# Mutating an antibody Fv against the MrpR core-binding domain protein

The target was the MrpR N-terminal core-binding domain-containing protein from Paenibacillus.

Target sequence: MYNVNRKLQFLEDVDDEARPTFERVFDKAKEMESEFGKDLADCSLDELIAVFHHVAPEFTRTAIRNKESIEKYIDWCTEQGYRNEPNPLRECDEEWCYQFVTST

Starting Fv, with the heavy chain (HC) and light chain (LC) each numbered sequentially: VH: EVQLLESGGDLIQPGGSLRLSCAASGVIISKNPMSWVRQAPGKGLEWVSIILRSGSTDYADSVKGRFTISRDNSKNTLYLQMHSLRAEDTAVYYCARVGSRHTRGVWGKGTTVTVSS VL: DIVMTQSPSFLSASVGDRVTITCRASQGIFKDLAWYQQKPGKAPKLLIQAASTLQSGVPSRFSGSGSGTEFTLTISSLQPEDFATYYCQQLFDTAPTFGQGTKVEIK

Computed backbone of the complex, before any changes:
């Protein structure tokens, strides 16, 4: 997992109720961070597409939640000054998220 | 062809326990979200429980704390362990592969549980 | 849990009629809705998945539409073998709940 201390800082800033959702997404995505050699916040849209396929959500609600979780982390990283580029997930809607719902 | 076959339905007294089984062929249980659905006599379909590919589970409020969904991947078999059975649990119980974007939902034939004094 | 509400609960129609059954979700479920037909003593039969995708072997007189919170099942010309109970099911989340059912009876 890339930037573990940064992700811990983010997790302290989110509501207690939402924290487990972010923790699960970060844990599921960590192999792709290792493969790309970078934090999720530095991934391109194409790299994030690969992340969402790897996380392999089984339901559309889960696919949407995964996208929203990483989008919020990327926005938080921008707010903290860790990055200054547009969020690549800003225009991704539920139809876009649907592509990641797994088949057998 | 995917086939799901439920067994273990029986007549049992209130407060009793029962384990239902669902043997699968043509589908790998550990690679699909699987569920139990029940139907009381003359009533509609009621979702009971789900187990995800990850092994995470969820339950309808009416069975939470009394029923446990599980699987044995080496036997390709889904289970529903039922405890503290009530008359309201009387139903035909179906095993199902949950449908998704690319995966057709499939149902078994059902097994009947009757909870009666 | 997402509540699915079917309308009507009972429907009486003649052979040849156009029949429409509505299913409403308590929150948006995208297009993740299935329709089932069930005859007495039988397991439910899948008719439509993903709101509008007709399953193999299902007669073309069946069609589905909708997204978000409102969905319809339509039988364009009711046949004698179509009297049954019809259910919708949301498949959007980990608690895939059903509507209460619509019983279609022949007049």
């Amino acid at each position: 997992m890339y930037n573990v201390n940064r992700k811990l800082q983010f997790l302290e800033d989110v509501d207690d109720e939402a924290r487990p959702t972010f923790e699960r997404v970060f844990d599921k995505a960590k192999e792709m961070e290792s493969e790309f050699g970078k934090d999720l916040a530095d991934c391109s849209l194409d790299e994030l597409i690969a992340v969402f396929h790897h996380v392999a959500p089984e339901f559309t609600r889960t696919a949407i939640r995964n996208k929203e979780s990483i989008e919020k982390y990327i926005d938080w990283c921008t707010e903290q000054g860790y990055r200054n580029e547009p969020n690549p997930l800003r225009e991704c809607d539920e139809e876009w998220c649907y592509q990641f719902v797994t088949s057998t | 062809e995917v086939q799901l076959l439920e067994s273990g339905g029986d007549l049992i007294q209130p407060g009793g326990s029962l384990r239902l089984s669902c043997a699968a062929s043509g589908v790998i249980i550990s690679k699909n979200p699987m569920s139990w659905v029940r139907q009381a006599p003359g009533k509609g379909l009621e979702w009971v429980s789900i187990i995800l590919r990850s092994g995470s589970t969820d339950y309808a409020d009416s069975v939470k704390g009394r029923f446990t969904i599980s699987r044995d991947n080496s036997k390709n078999t889904l289970y529903l362990q039922m405890h503290s059975l009530r008359a309201e649990d009387t139903a035909v119980y179906y095993c199902a592969r949950v449908g998704s974007r690319h995966t057709r939902g499939v149902w078994g034939k059902g097994t009947t549980v009757t909870v009666s004094s | 849990d997402i509540v699915m509400t079917q309308s009507p609960s009972f429907l009486s129609a003649s052979v040849g009629d156009r029949v429409t059954i509505t299913c409403r979700a308590s929150q948006g479920i995208f297009k993740d809705l299935a329709w089932y037909q069930q005859k007495p003593g039988k397991a439910p039969k899948l008719l439509i998945q993903a709101a509008s995708t007709l399953q193999s072997g299902v007669p073309s007189r069946f069609s589905g539409s909708g997204s978000g919170t409102e969905f319809t099942l339509t039988i364009s010309s009711l046949q004698p073998e179509d009297f049954a109970t019809y259910y919708c099911q949301q498949l959007f989340d980990t608690a895939p709940t059903f509507g209460q059912g619509t019983k279609v009876e022949i007049k």

Every structure and binding effect described here was predicted by computation, and none was measured.

Step 1. HC His102Phe in CDR-H3 and LC Phe30Leu in CDR-L1 were together predicted to be harmful. The new HC phenylalanine lay against target Ser103, as histidine had. The smaller LC leucine still reached target Glu94 and Tyr98 but lost Thr60 and Glu95. Either that loss or the removal of histidine's polar ring may have mattered. The starting design remained the parent sequence.

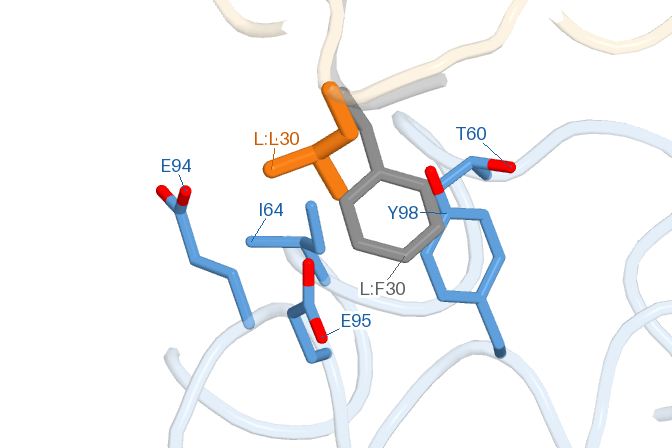
LC Phe30Leu, with the old side chain in gray, the new one in orange, and target Thr60, Ile64, Glu94, Glu95 and Tyr98 in blue. The close-ups each come from a single predicted structure, whose polar contacts are dashed; a bond that most other predictions lack is treated as absent in the text.

Step 2. With HC Pro33Lys, HC Ser100Thr and LC Asp32Ser, the design ranked far lower. In the parent sequence, the CDR-H1 proline rested on target Phe59, the CDR-H3 serine grazed target Glu58 and Thr102, and the CDR-L1 aspartate hydrogen-bonded to target Thr60. The variant could not be placed reliably, so its contacts were unknown. A long, charged lysine was plausibly a poor substitute for a compact ring beside Phe59.

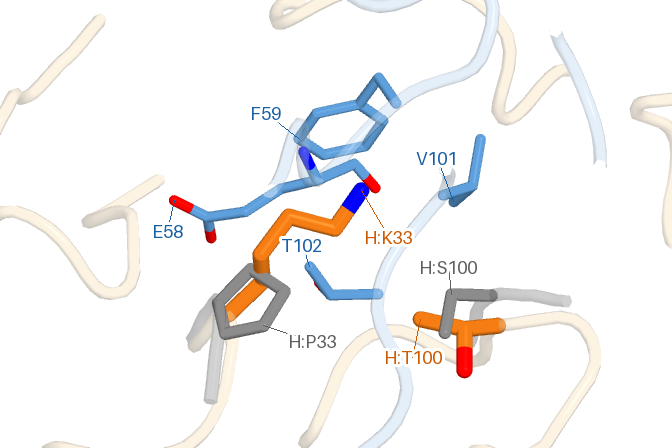
HC Pro33Lys and Ser100Thr, laid onto the earlier pose, with target Glu58, Phe59, Val101 and Thr102.

Step 3. LC Lys31Asn, Asp93Tyr and Thr94Tyr were predicted to be very harmful as a set. The lysine had leaned on target Tyr98, while in CDR-L3 the aspartate had formed a salt bridge with target Arg61 and the threonine had touched target Phe59. No dependable pose emerged. Tyrosine cannot form that salt bridge, and adjacent bulky rings may also have crowded the loop.

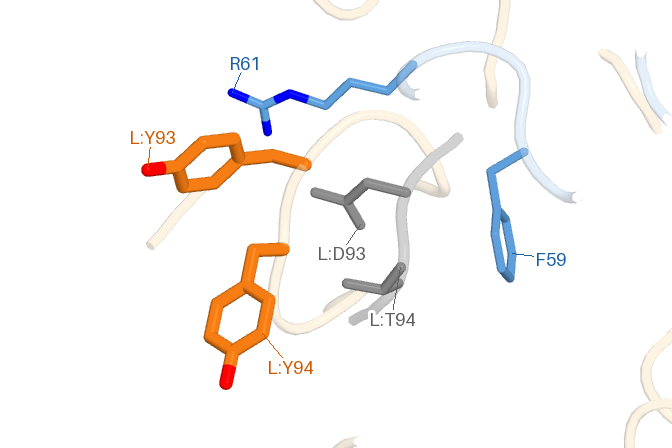
LC Asp93Tyr and Thr94Tyr, overlaid on the earlier pose, beside target Phe59 and Arg61.

Step 4. Combining HC Thr103Leu with LC Asp32Ser and Leu91Gln gave a design that ranked far lower. The HC threonine had sat against target Thr104, whereas leucine only brushed it and Ser103. The LC serine preserved the hydrogen bond to target Thr60, and LC position 91 stayed at the fringe of target Phe59. HC Val98 also lost its contact with Phe59, suggesting looser packing overall.

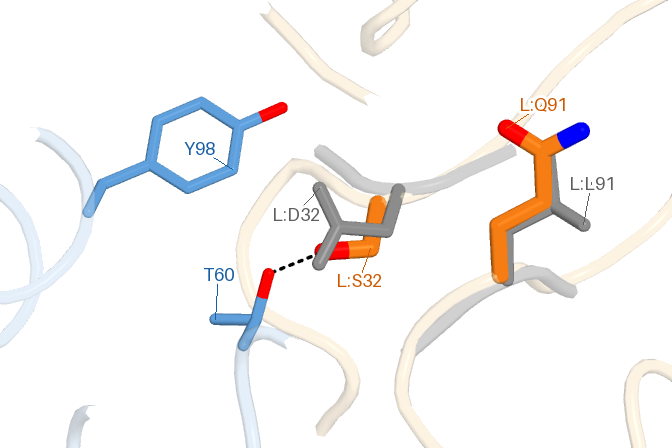
LC Asp32Ser and Leu91Gln with target Thr60 and Tyr98.

Step 5. The pair HC Pro33Glu and LC Phe92Leu was predicted to be strongly harmful. LC Phe92 had lain across Thr60, Arg61 and Ile64 on a target helix, its backbone hydrogen-bonded to that of Arg61. The variant's position was too uncertain to interpret. Leucine may have covered the helix less well, and glutamate may have brought unwelcome charge near target Glu58 and Phe59.

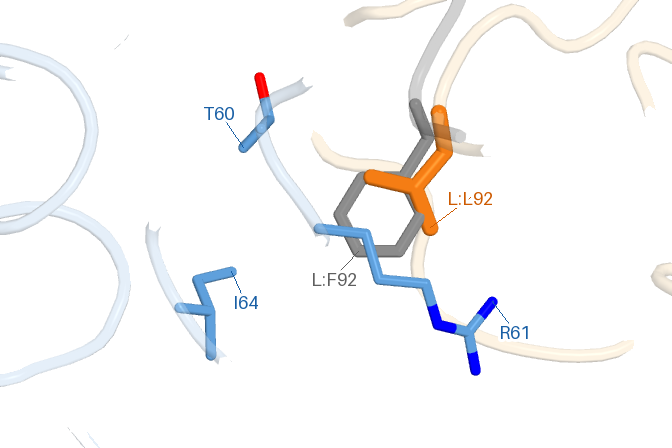
LC Phe92Leu with target Thr60, Arg61 and Ile64.

Step 6. A variant carrying HC Pro33His, HC Ser100Asn and LC Phe30Lys ranked far lower. It replaced both the proline against target Phe59 and the aromatic ring spanning target Thr60, Glu94, Glu95 and Tyr98, along with a serine that made little contact. Lysine might have seemed a match for those glutamates, but no trustworthy pose was obtained, and the effects of the mutations could not be separated.

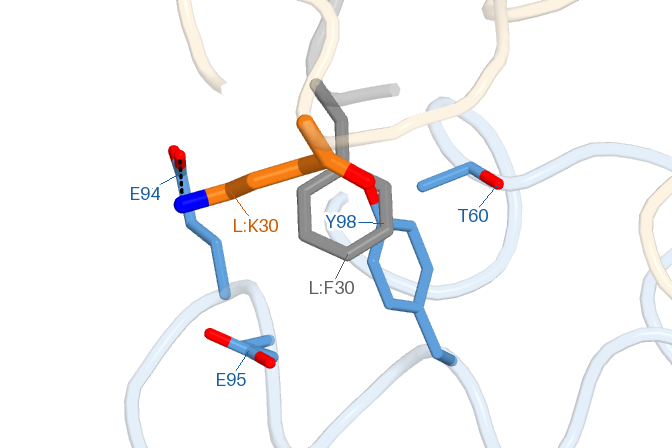
LC Phe30Lys with target Thr60, Glu94, Glu95 and Tyr98.

Step 7. HC Leu52Ile and Arg53Phe in CDR-H2, together with LC Thr94Val, were predicted to be very harmful. The original leucine and threonine both bordered target Phe59. The arginine had rested on target Glu58, bonded to it through the backbone, and hydrogen-bonded to target Thr102. The new complex could not be modelled with confidence, but losing arginine's charge and polar tip was the largest chemical change and a plausible cause.

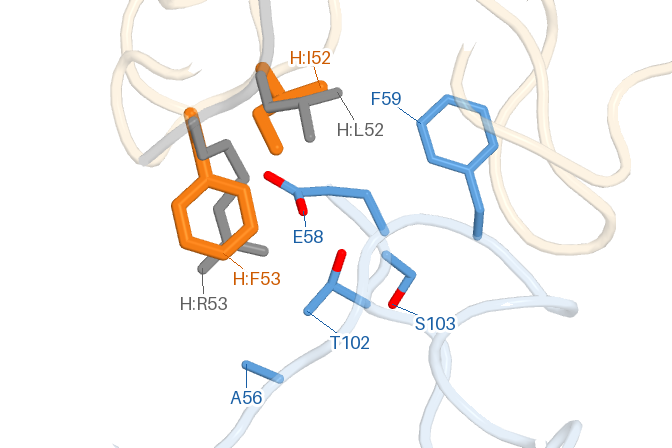
HC Arg53Phe and Leu52Ile with target Ala56, Glu58, Phe59, Thr102 and Ser103.

Step 8. After the CDR-H2 mutations HC Ile50Thr and Arg53His, the design ranked far lower. Isoleucine had pressed against target Phe59, which the smaller, more polar threonine scarcely reached. Histidine kept the contacts with target Glu58 but lost the hydrogen bond to Thr102. New contacts from HC Pro33 to target Glu58 and from LC Phe30 to target Ile64 apparently did not make up for the shorter side chains.

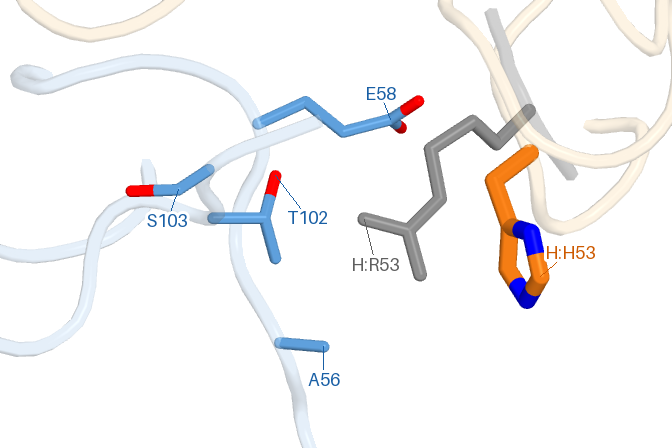
HC Arg53His with target Ala56, Glu58, Thr102 and Ser103.

Step 9. HC Pro33Glu with HC Ser100Leu was predicted to be strongly harmful. Both new side chains touched target Phe59, but the glutamate sat close to the like charge of target Glu58. The pose shifted, HC Arg53 lost its backbone hydrogen bond to Glu58, and HC Val98 came away from Phe59. Charge repulsion was a likely contributor, consistent with step 5, although the larger leucine could also have displaced the target.

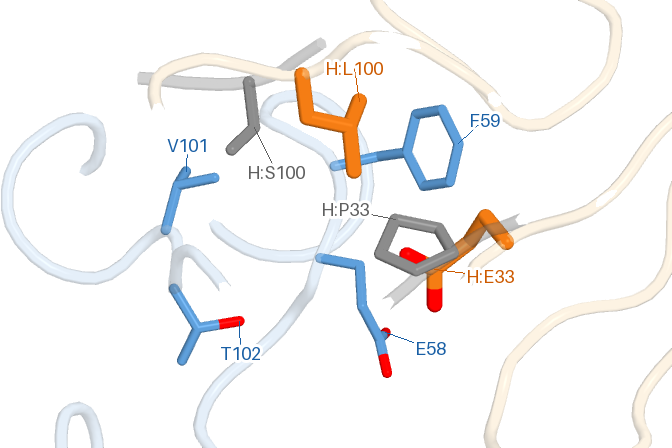
HC Pro33Glu and Ser100Leu with target Glu58, Phe59, Val101 and Thr102.

Step 10. With HC Ser100Asn and LC Phe30Val, the design ranked higher and became the parent sequence. Where serine had hardly engaged, asparagine hydrogen-bonded to the backbone of target Glu58 and Thr102 and lay against Val101. The LC valine gave up target Glu95 but, unlike leucine in step 1, kept Thr60. Elsewhere, HC Asn32 gained a hydrogen bond to target Thr104, and HC Arg53 lost its backbone bond to target Glu58. The longer amide probably suited the exposed backbone of the target's loops, though it had not rescued the combination in step 6.

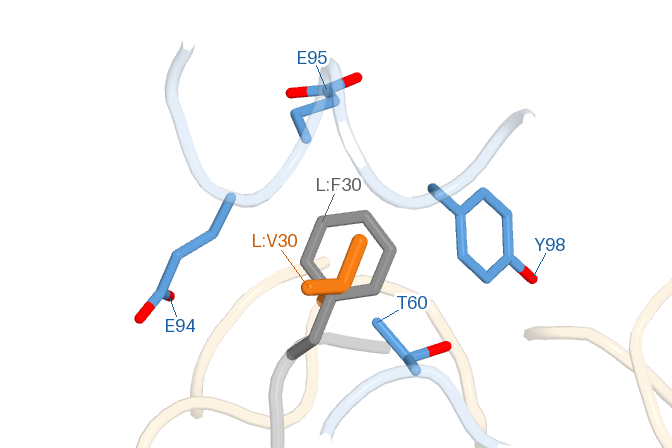
LC Phe30Val with target Thr60, Glu94, Glu95 and Tyr98.

Step 11. HC Asn100Val, HC Arg101Val and LC Asp93Trp were jointly predicted to be very harmful. HC Val100 touched target Phe59 but lacked asparagine's hydrogen bonds, while HC Val101 kept arginine's packing against target Tyr98 and Val101. Tryptophan contacted target Phe59 and Arg61 at the cost of the salt bridge, and HC Pro33 lost target Glu58 and Phe59. Nonpolar contact seemed a poor exchange for these polar interactions.

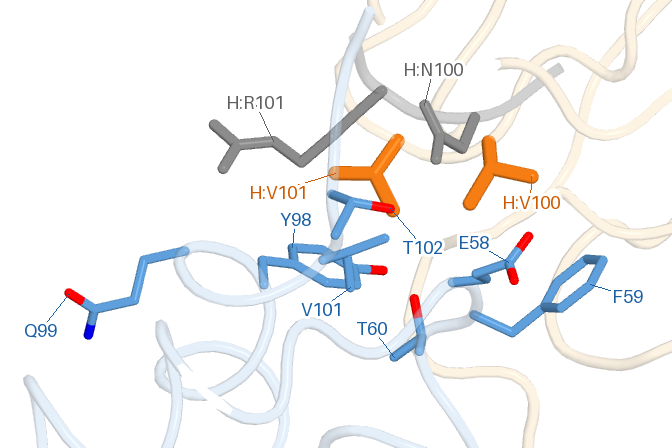
HC Asn100Val and Arg101Val with target Glu58, Phe59, Thr60, Tyr98, Gln99, Val101 and Thr102.

Step 12. The CDR-L3 variant with LC Phe92Ile and Thr94Leu ranked far lower. Isoleucine kept the backbone bond to target Arg61, but it lost the one the parent sequence made to Thr60 and no longer reached Ile64. Leucine met target Phe59, as threonine had. Across the interface, HC Pro33 lost its packing and HC Asn100 its bond to target Glu58, suggesting that this LC loop also helped seat the HC.

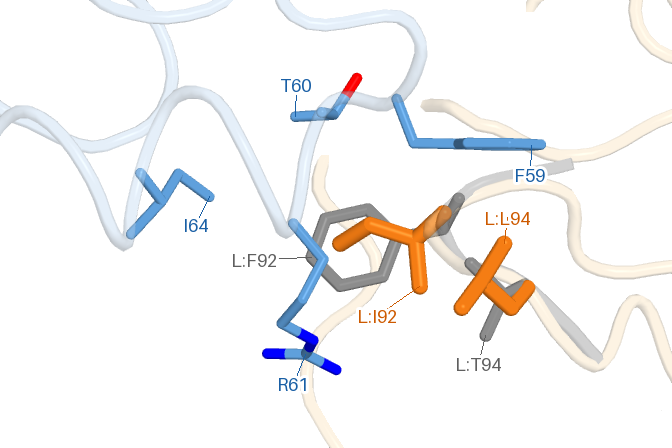
LC Phe92Ile and Thr94Leu with target Phe59, Thr60, Arg61 and Ile64.

Step 13. Pairing LC Asp32Ile with LC Phe92Leu was predicted to be strongly harmful. No reliable arrangement of the complex was found. Isoleucine's side chain could not have replaced aspartate's hydrogen bond to target Thr60, and leucine removed the ring that covered Thr60, Arg61 and Ile64. Both mutations may therefore have undermined contact with the same target helix.

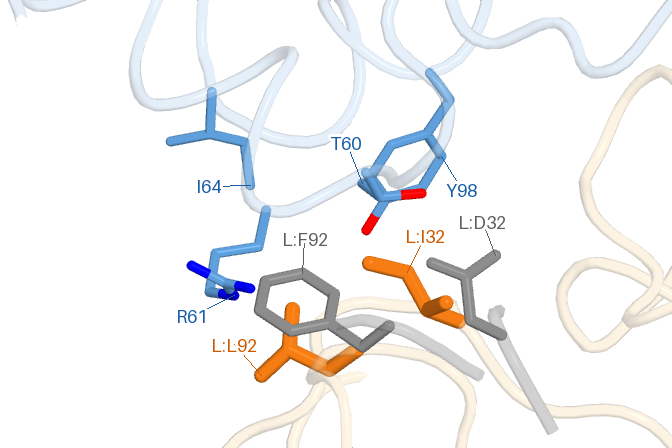
LC Phe92Leu and Asp32Ile with target Thr60, Arg61, Ile64 and Tyr98.

Step 14. HC Val98Pro, HC Arg101Gln and LC Asp32Asn were together predicted to be helpful, and all entered the parent sequence. Glutamine stayed against target Tyr98 and hydrogen-bonded to its backbone, though it lost target Val101. The LC asparagine preserved the bond to target Thr60 and added packing against Tyr98. HC Arg53 regained its backbone bond to target Glu58 as HC Asn100 lost its own bond there. Proline touched target Phe59 less than valine had, so the benefit more plausibly came from the amides around Tyr98, or from a stiffer CDR-H3.

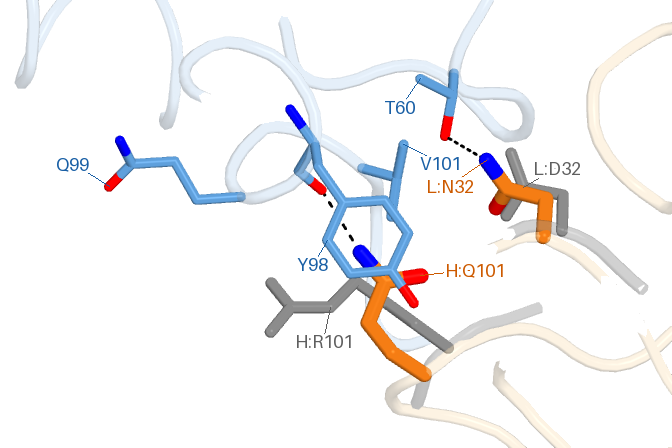
HC Arg101Gln and LC Asp32Asn with target Thr60, Tyr98, Gln99 and Val101.

Step 15. Adding HC Thr103Ile, LC Lys31Arg and LC Thr94Pro gave a design that ranked higher, and these mutations were kept. The HC threonine by then only skimmed the target's C-terminal tail, whereas isoleucine settled against its Ser103 and Thr104. Arginine retained lysine's packing against target Tyr98, adding a backbone hydrogen bond to it and a salt bridge with Glu95. Proline maintained the contact with target Phe59. HC Gln101 also gained a hydrogen bond to target Thr60, and HC His102 shifted its hydrogen bond from the backbone of target Val101 to that of Gln99. Charge pairing and closer packing may both have contributed.

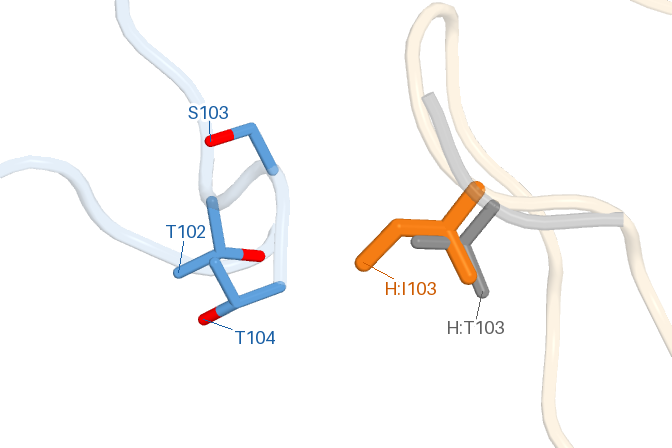
HC Thr103Ile with target Thr102, Ser103 and Thr104.

The design from step 15 was the best overall, ranking far higher than the start, with a confidently predicted interface. It carried HC Val98Pro, Ser100Asn, Arg101Gln and Thr103Ile, and LC Phe30Val, Lys31Arg, Asp32Asn and Thr94Pro.

Final sequence: VH: EVQLLESGGDLIQPGGSLRLSCAASGVIISKNPMSWVRQAPGKGLEWVSIILRSGSTDYADSVKGRFTISRDNSKNTLYLQMHSLRAEDTAVYYCARPGNQHIRGVWGKGTTVTVSS VL: DIVMTQSPSFLSASVGDRVTITCRASQGIVRNLAWYQQKPGKAPKLLIQAASTLQSGVPSRFSGSGSGTEFTLTISSLQPEDFATYYCQQLFDPAPTFGQGTKVEIK

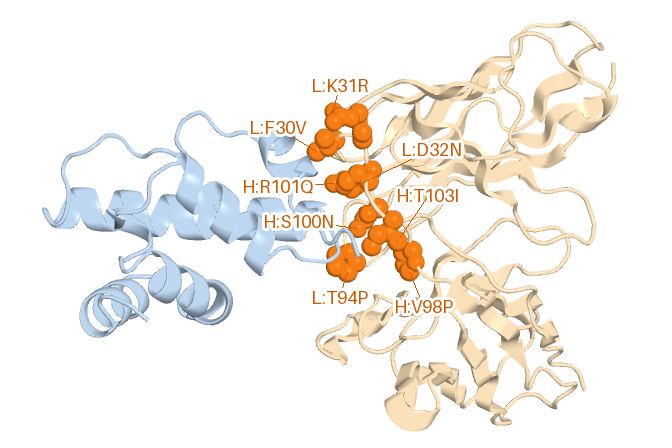
The whole final complex, with the target in pale blue, the binder in pale orange, and side chains that differ from the start as orange spheres.

Because mutations always came in groups, the preferences at single positions were inferred. The predictions favored a nonpolar surround for target Phe59, built from HC Pro33, Ile50 and Leu52 and LC Pro94, with positive HC Arg53 beside target Glu58. They also favored aromatic LC Phe92 across target Thr60, Arg61 and Ile64. LC Asp93 stayed against Arg61, although its salt bridge was absent from the final model.

Around target Thr60, Tyr98 and the tail, the predictions favored neutral, hydrogen-bonding amides at HC positions 100 and 101 and LC position 32, alongside polar HC His102. LC Arg31 supplied a positive charge for target Glu95, and branched LC Val30 and HC Ile103 provided nonpolar packing.

The predictions disfavored combinations that put negative charge near target Glu58, replaced HC Pro33, HC Arg53 or LC Phe92, placed large aromatic rings at LC position 93, or exchanged the polar side chains at HC position 100 and LC position 32 for purely nonpolar ones.